Reshaping an antibody against the glycine cleavage system H protein

A tryptophan sits between a lysine and a valine at the end of a loop on the glycine cleavage system H protein, our target. The site around it includes nonpolar helix residues and strands carrying both aromatic and charged side chains.

The target sequence: MEVKGYTFPDDLYYDKNHFWARVEGDTVVMGTTDLTQKMAGEITFVDVPEEDDEVNQGKPFGSIESGKWVGRVYAVVSGEVIEGNEDLEDEPELINEDCYGKGWICKIKPEELEEELGNLLKGDDYLAWVEEEIAKNEPK

The starting antibody Fv: VH: QVQLVQSGAEVKKPGASVKVSCKASGYTFTDYHIHWVRQAPGQGLEWMGYILIRIGNTKYNEKFKGKATMTSDTSASTAYMELSSLRSDDTAVYYCARSTYNDEFLDYWGQGTTVTVSS VL: DIVMTQSPSTLSASVGDRVTITCKASQSDYIEVAWYQQKPGKAPKLLISDVTTLQSGVPSRFSGSGSGTEFTLTISSLQPDDFATYFCQQVGWQPFTFGQGTKLEIK

The two are predicted to dock like this:
Amino acid sequence: MEVKGYTFPDDLYYDKNHFWARVEGDTVVMGTTDLTQKMAGEITFVDVPEEDDEVNQGKPFGSIESGKWVGRVYAVVSGEVIEGNEDLEDEPELINEDCYGKGWICKIKPEELEEELGNLLKGDDYLAWVEEEIAKNEPK
Amino acid sequence: QVQLVQSGAEVKKPGASVKVSCKASGYTFTDYHIHWVRQAPGQGLEWMGYILIRIGNTKYNEKFKGKATMTSDTSASTAYMELSSLRSDDTAVYYCARSTYNDEFLDYWGQGTTVTVSS
Amino acid sequence: DIVMTQSPSTLSASVGDRVTITCKASQSDYIEVAWYQQKPGKAPKLLISDVTTLQSGVPSRFSGSGSGTEFTLTISSLQPDDFATYFCQQVGWQPFTFGQGTKLEIK
Repeated sequence: MEVKGYTFPDDLYYDKNHFWARVEGDTVVMGTTDLTQKMAGEITFVDVPEEDDEVNQGKPFGSIESGKWVGRVYAVVSGEVIEGNEDLEDEPELINEDCYGKGWICKIKPEELEEELGNLLKGDDYLAWVEEEIAKNEPK
Repeated sequence: QVQLVQSGAEVKKPGASVKVSCKASGYTFTDYHIHWVRQAPGQGLEWMGYILIRIGNTKYNEKFKGKATMTSDTSASTAYMELSSLRSDDTAVYYCARSTYNDEFLDYWGQGTTVTVSS
Repeated sequence: DIVMTQSPSTLSASVGDRVTITCKASQSDYIEVAWYQQKPGKAPKLLISDVTTLQSGVPSRFSGSGSGTEFTLTISSLQPDDFATYFCQQVGWQPFTFGQGTKLEIK
């Protein structure tokens, strides 16, 4: 799926904080989107969450930074962090190179997956929302 | 319970320096950032920069690079800001304030330190 | 640097009035907005973070809204304690700039 030069895979769920979720068996992998990595520029720091950290859907639990931009990492689902991407400690720019693949941020064991997926967007519903968000943020 | 207590008012001559302290209590000092914000007389608020207390890294508003130096002493739960080569337009109230590790909004502020630079 | 432009600079109002203070960002890409209240001789106080999030202990008559480049602080029924200066701040792009302030005065 493409909107205004940004790519959004159609097999992912997305939240309104610009994070994606991929369901892999009983775990959820998350990261940030092509929009974020292009708007922020080169990512220089990611606060990689530790195993066993508890997170809540829509709440911040980490940070992500580029040169002058300081953003927050929001949980896409509630649960327990089971793995953080340690490659981002040395190579945070993997987010720019491959935000949907090698640039994944963490894996979560969800507590309320079916309910919380209902709070996320995908497919045409996400495309409609994100296109409006891109238009709101265009320079005039 | 959370409290930031700053050092007292200072009167300085042009060319001098001043070091303002900000002593924290009621929370784990190393889990937060300390920001510095200035307010010149009759003026608005101006963000100067912050120090990440845990690792001592600093980020400065470019306007204050070379003017301000931010440091901390974690054993004393105290942040410092030194202003060098003072000029009359450095006259202002200087605030310290904290932000959480995961965001940068300033939830608790010190009482402010008035620095007056006059000949 | 992101410029945060507040309007109005001064607002005269009576107790019980609904008041609105606006803050316009020179760009809105990945910023969050906070609102602060400052009384004479006192440090600023955080009222609203993340555009809409009311801080603990702040009366519910305060609310924040906004999207794109425009952000708004609203006081639904002005109380005597609310006469102060209000500042917006963008958080996202360093330097984390403040608006110039809005002085809310009794009419």

Nothing here has been measured: the structures and binding outcomes are all predictions. Antibody residues are marked VH or VL, the rest belong to the target, and numbering runs sequentially along each chain. Each design is compared with its parent, the best design so far.

What does VL W93M do in CDR-L3? Result: computed binding goes down sharply, and the parent stays. VL Trp93 rests against Ala40, Lys68 and Trp69, whereas the methionine variant cannot be placed reliably. The broad, rigid ring probably supports this target loop in a way a flexible chain cannot.

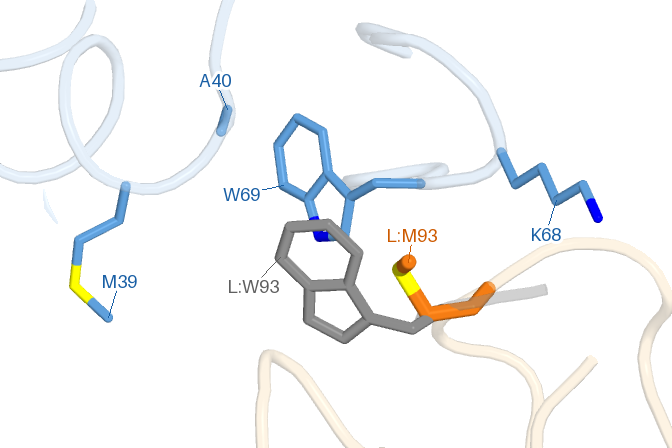
VL W93M near Met39, Ala40, Lys68 and Trp69, with the old side chain gray, the new one orange and target residues blue. Dashes in these pictures mark polar contacts in a single prediction; the text counts only contacts that most of the models share.

How does VL Q94V fare next door? Result: computed binding goes up by a wide margin, making this the parent. Valine keeps the backbone hydrogen bond to Lys68 and adds packing against that residue. VH Lys59 also gains contact with Val70 and a hydrogen bond to the Ser66 backbone, suggesting that the compact side chain lets the antibody settle closer.

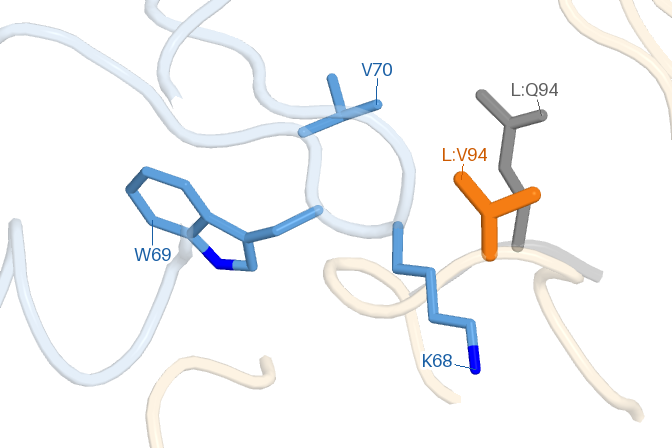
VL Q94V beside Lys68, Trp69 and Val70.

What happens with VL S28D in CDR-L1? Result: computed binding holds about level, so serine stays. Its hydrogen bond to Asn137 gives way to a glancing contact, and acidic antibody residues end up near Glu65 and Glu133. That bond appears to be dispensable.

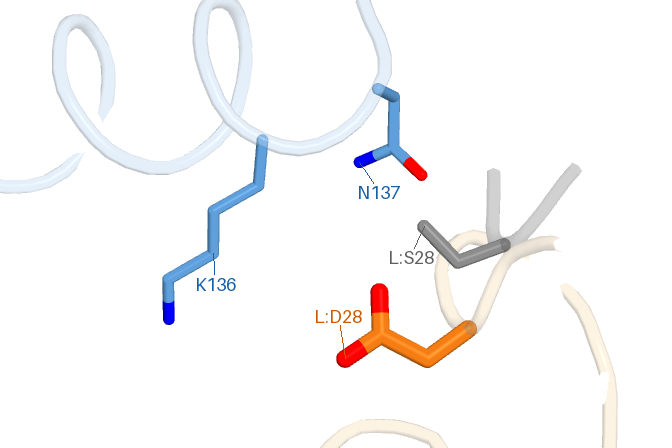
VL S28D with Lys136 and Asn137.

What about replacing an acid with a hydrocarbon, through VL E32I? Result: computed binding goes down, and the mutation is dropped. The glutamate forms a salt bridge with Arg72, while isoleucine only grazes Arg72 and Tyr74. Hydrogen bonds from VH Asn102 to Gly62 and from VL Tyr30 to Trp69 also vanish, so the cost in this parent may extend beyond the charge pair.

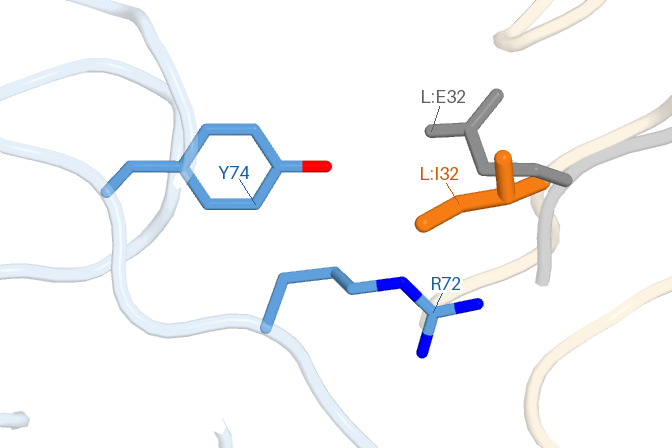
VL E32I next to Arg72 and Tyr74.

How does CDR-L1 respond to VL D29F? Result: computed binding goes up, and the mutation carries forward. Aspartate touches Met39 and hydrogen-bonds to Asn137. Phenylalanine gives up the hydrogen bonding but still contacts both, adding Leu35, Glu133 and Ile134. A ring plausibly suits this largely nonpolar helical patch better than a charge does.

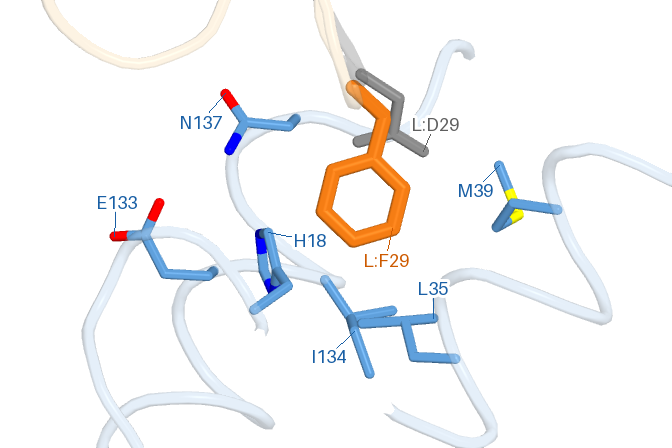
VL D29F among His18, Leu35, Met39, Glu133, Ile134 and Asn137.

What comes of VH Y101M in CDR-H3? Result: computed binding is essentially unchanged, and the parent keeps its tyrosine. Methionine loses the hydrogen bond to Asp47 and merely brushes Asp47 and Ser63. Either that bond is worth little, or a new backbone hydrogen bond from VL Ser28 to Asn137 offsets it.

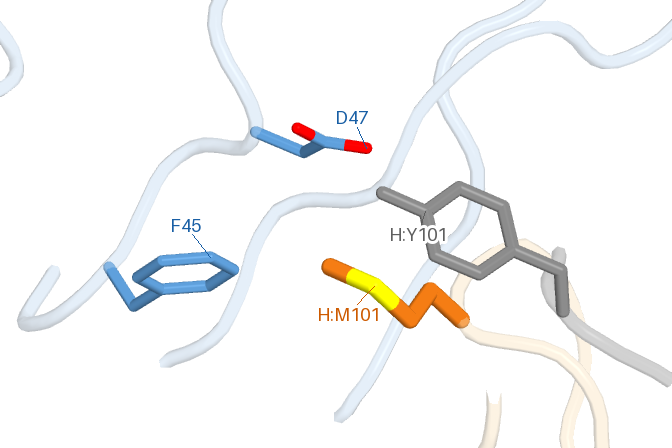
VH Y101M near Phe45 and Asp47.

And VL D50M, in CDR-L2? Result: down goes computed binding, so aspartate remains. Methionine trades a salt bridge with Arg72 for contact with Tyr74, which also gains a hydrogen bond from VL Glu32. These additions apparently cannot replace a negative charge beside the arginine.

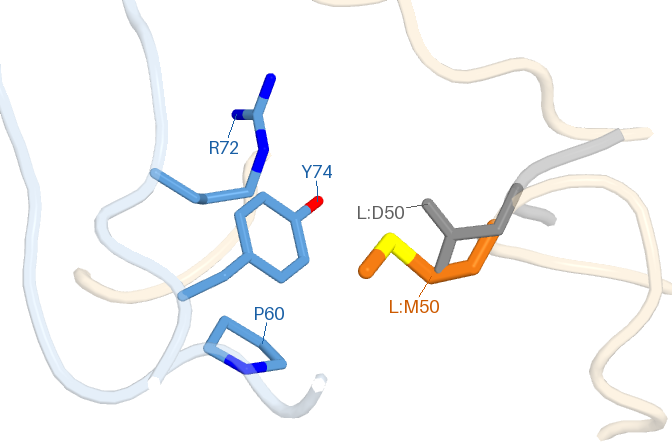
VL D50M with Pro60, Arg72 and Tyr74.

What do VH N57H and VH E104F do together? Result: the pair sends computed binding up, and both join the parent. In CDR-H2, asparagine has no stable contact, while histidine lies against Phe45 and hydrogen-bonds to Glu65. In CDR-H3, glutamate hardly reaches Val70, while phenylalanine covers Ser63, Val70 and Arg72.

Elsewhere, VH Arg54 gains a salt bridge with Asp47, VH Phe105 meets Arg72, and VL Val94 meets Trp69. Fuller coverage of the target's strands is a likely explanation, but neither mutation can be credited alone.

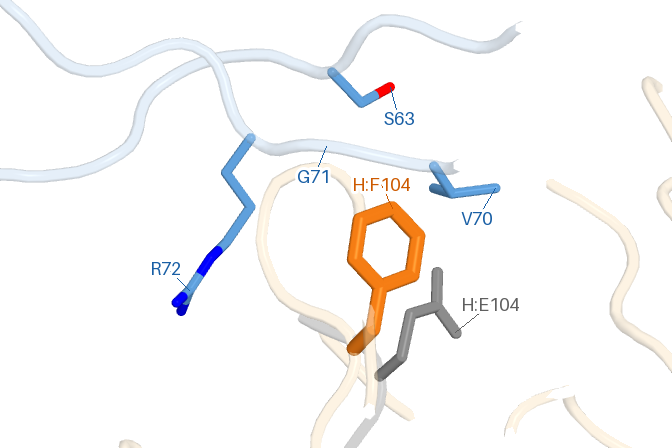
VH E104F alongside Ser63, Val70, Gly71 and Arg72.

What if VL Y30F removes a hydroxyl from CDR-L1? Result: computed binding goes down, and tyrosine is retained. The ring still sits among His18, Leu35, Met39 and Trp69, but the hydrogen bonds to the side chain and backbone of Thr36 are gone. The hydroxyl seems to matter, although a salt bridge between VH Asp103 and Arg72 is lost too.

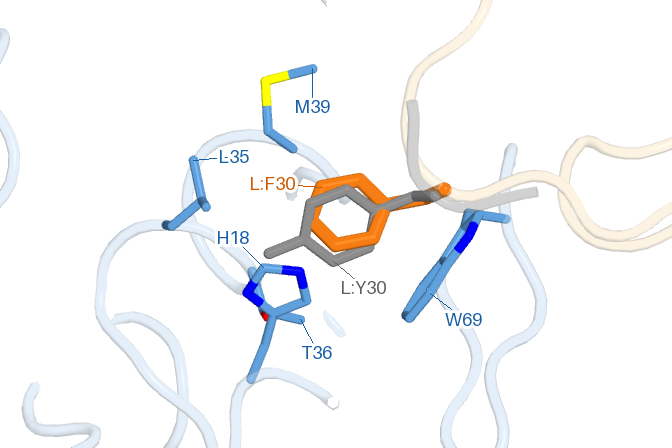
VL Y30F among His18, Leu35, Thr36, Met39 and Trp69.

How does VL E32T perform? Result: computed binding goes up, giving a new parent. By this stage the glutamate has no salt bridge and only skims Arg72, as does threonine, so the contacts do not explain the gain. A small polar residue may fit better than an unpaired charge or the bulkier isoleucine, though isoleucine was tested in a different parent.

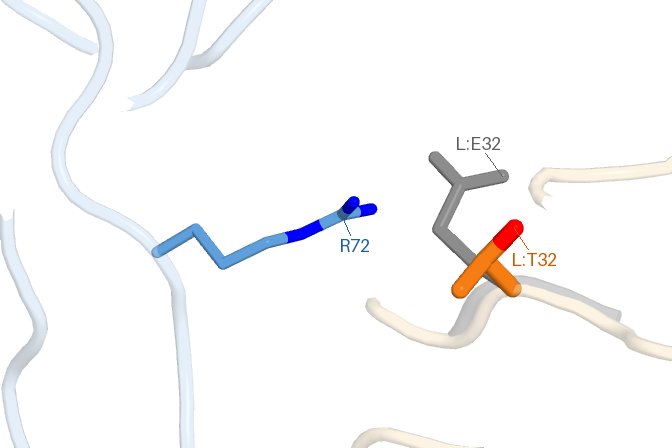
VL E32T beside Arg72.

What does an added charge do in CDR-H3, with VH N102E? Result: computed binding barely moves, and asparagine stays. Glutamate preserves the contacts with Pro60 and Phe61 but loses the hydrogen bond to the Pro60 backbone, which suggests that bond contributes little.

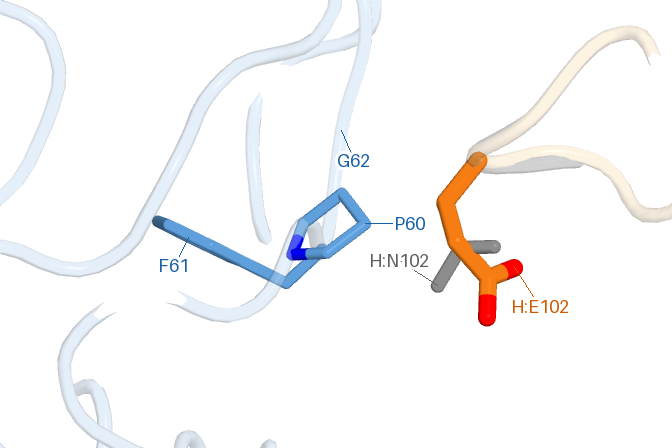
VH N102E near Pro60, Phe61 and Gly62.

Back in CDR-H2, what follows from VH H57L? Result: there is no real change in computed binding, so histidine is kept. Leucine still leans on Phe45, without the packing or hydrogen bond to Glu65. Covering the Phe45 ring may be this position's more useful job.

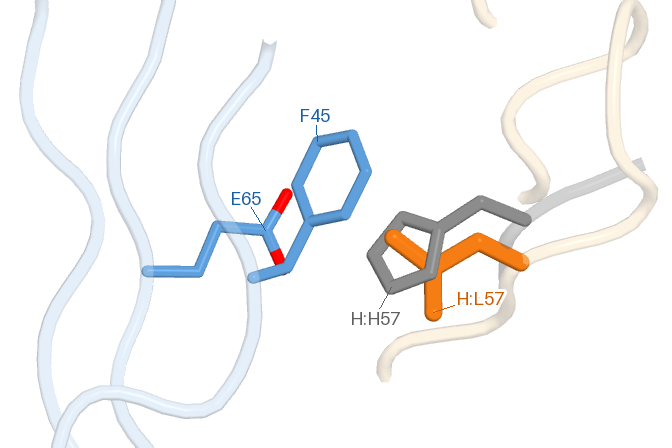
VH H57L with Phe45 and Glu65.

How about VH H57F at the same spot? Result: this takes computed binding down, and the parent stands. Phenylalanine loses Phe45 and scarcely reaches Glu65, while VL Val94 loses touch with Trp69. The larger ring probably cannot sit where histidine and leucine do.

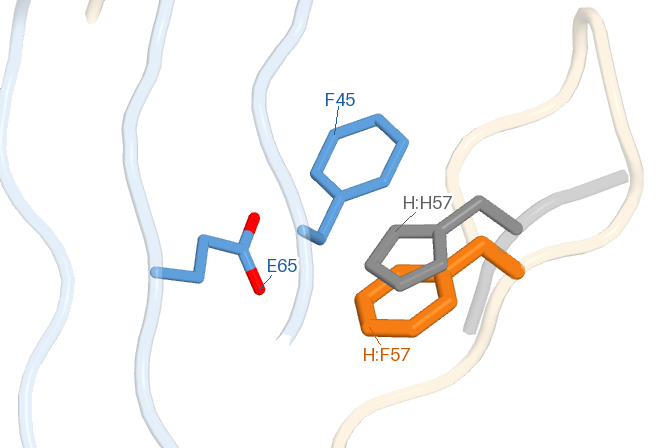
VH H57F with Phe45 and Glu65.

What does a shorter acid do in CDR-H3, through VH N102D? Result: computed binding stays about the same, as does the parent's claim to its place. Like glutamate, aspartate contacts Pro60 and Phe61 without asparagine's hydrogen bond to the backbone. The position appears to tolerate either acid.

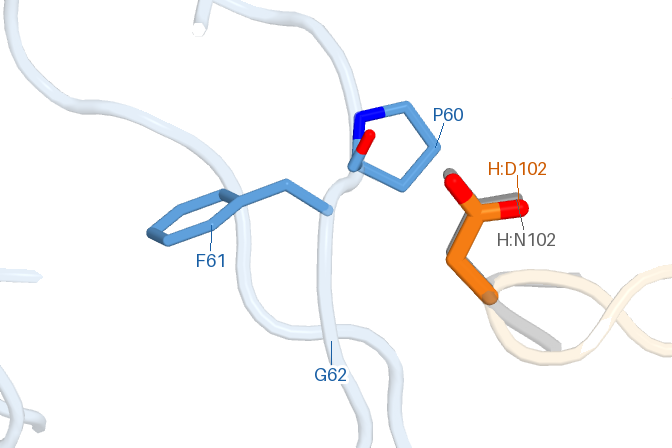
VH N102D near Pro60, Phe61 and Gly62.

What is the effect of VL Y30V? Result: computed binding goes down, and tyrosine stays. Valine reaches only Trp69, giving up His18, Leu35, Thr36, Met39 and the tyrosine's hydrogen bonds. Taken with the phenylalanine design, this suggests the pocket needs both the ring's reach and its polar tip.

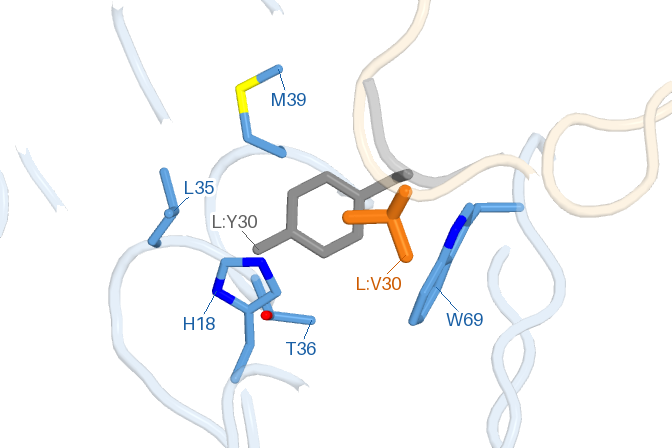
VL Y30V among His18, Leu35, Thr36, Met39 and Trp69.

The best design of the series combines VH N57H and E104F with VL D29F, E32T and Q94V. Its computed binding is far above the start's, and its interface is predicted with confidence.

Its sequence: VH: QVQLVQSGAEVKKPGASVKVSCKASGYTFTDYHIHWVRQAPGQGLEWMGYILIRIGHTKYNEKFKGKATMTSDTSASTAYMELSSLRSDDTAVYYCARSTYNDFFLDYWGQGTTVTVSS VL: DIVMTQSPSTLSASVGDRVTITCKASQSFYITVAWYQQKPGKAPKLLISDVTTLQSGVPSRFSGSGSGTEFTLTISSLQPDDFATYFCQQVGWVPFTFGQGTKLEIK

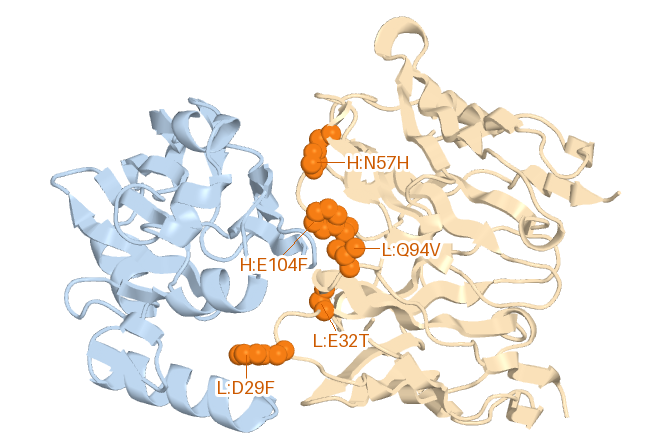
The whole final complex, with the target pale blue, the antibody pale orange and side chains that differ from the start as orange spheres.

So what does this target want? The predictions favor aromatic side chains around Trp69 and the neighboring helices: tryptophan at VL 93, phenylalanine at VL 29, and tyrosine at VL 30 with its hydroxyl on Thr36. They prefer a compact valine at VL 94, where CDR-L3 pairs its backbone with the target's. Near Arg72 they favor an acid at VL 50 and, in the later setting, a small polar threonine at VL 32. Across the strands they favor histidine at VH 57 together with phenylalanine at VH 104, with leucine a comparable choice for reaching Phe45.

VL 28, VH 101 and VH 102 tolerate the substitutions tried. For predicted binding, the changes to avoid are removing the ring at VL 93, trimming the tyrosine at VL 30, swapping the acids near Arg72 for bulky nonpolar residues, and putting phenylalanine at VH 57.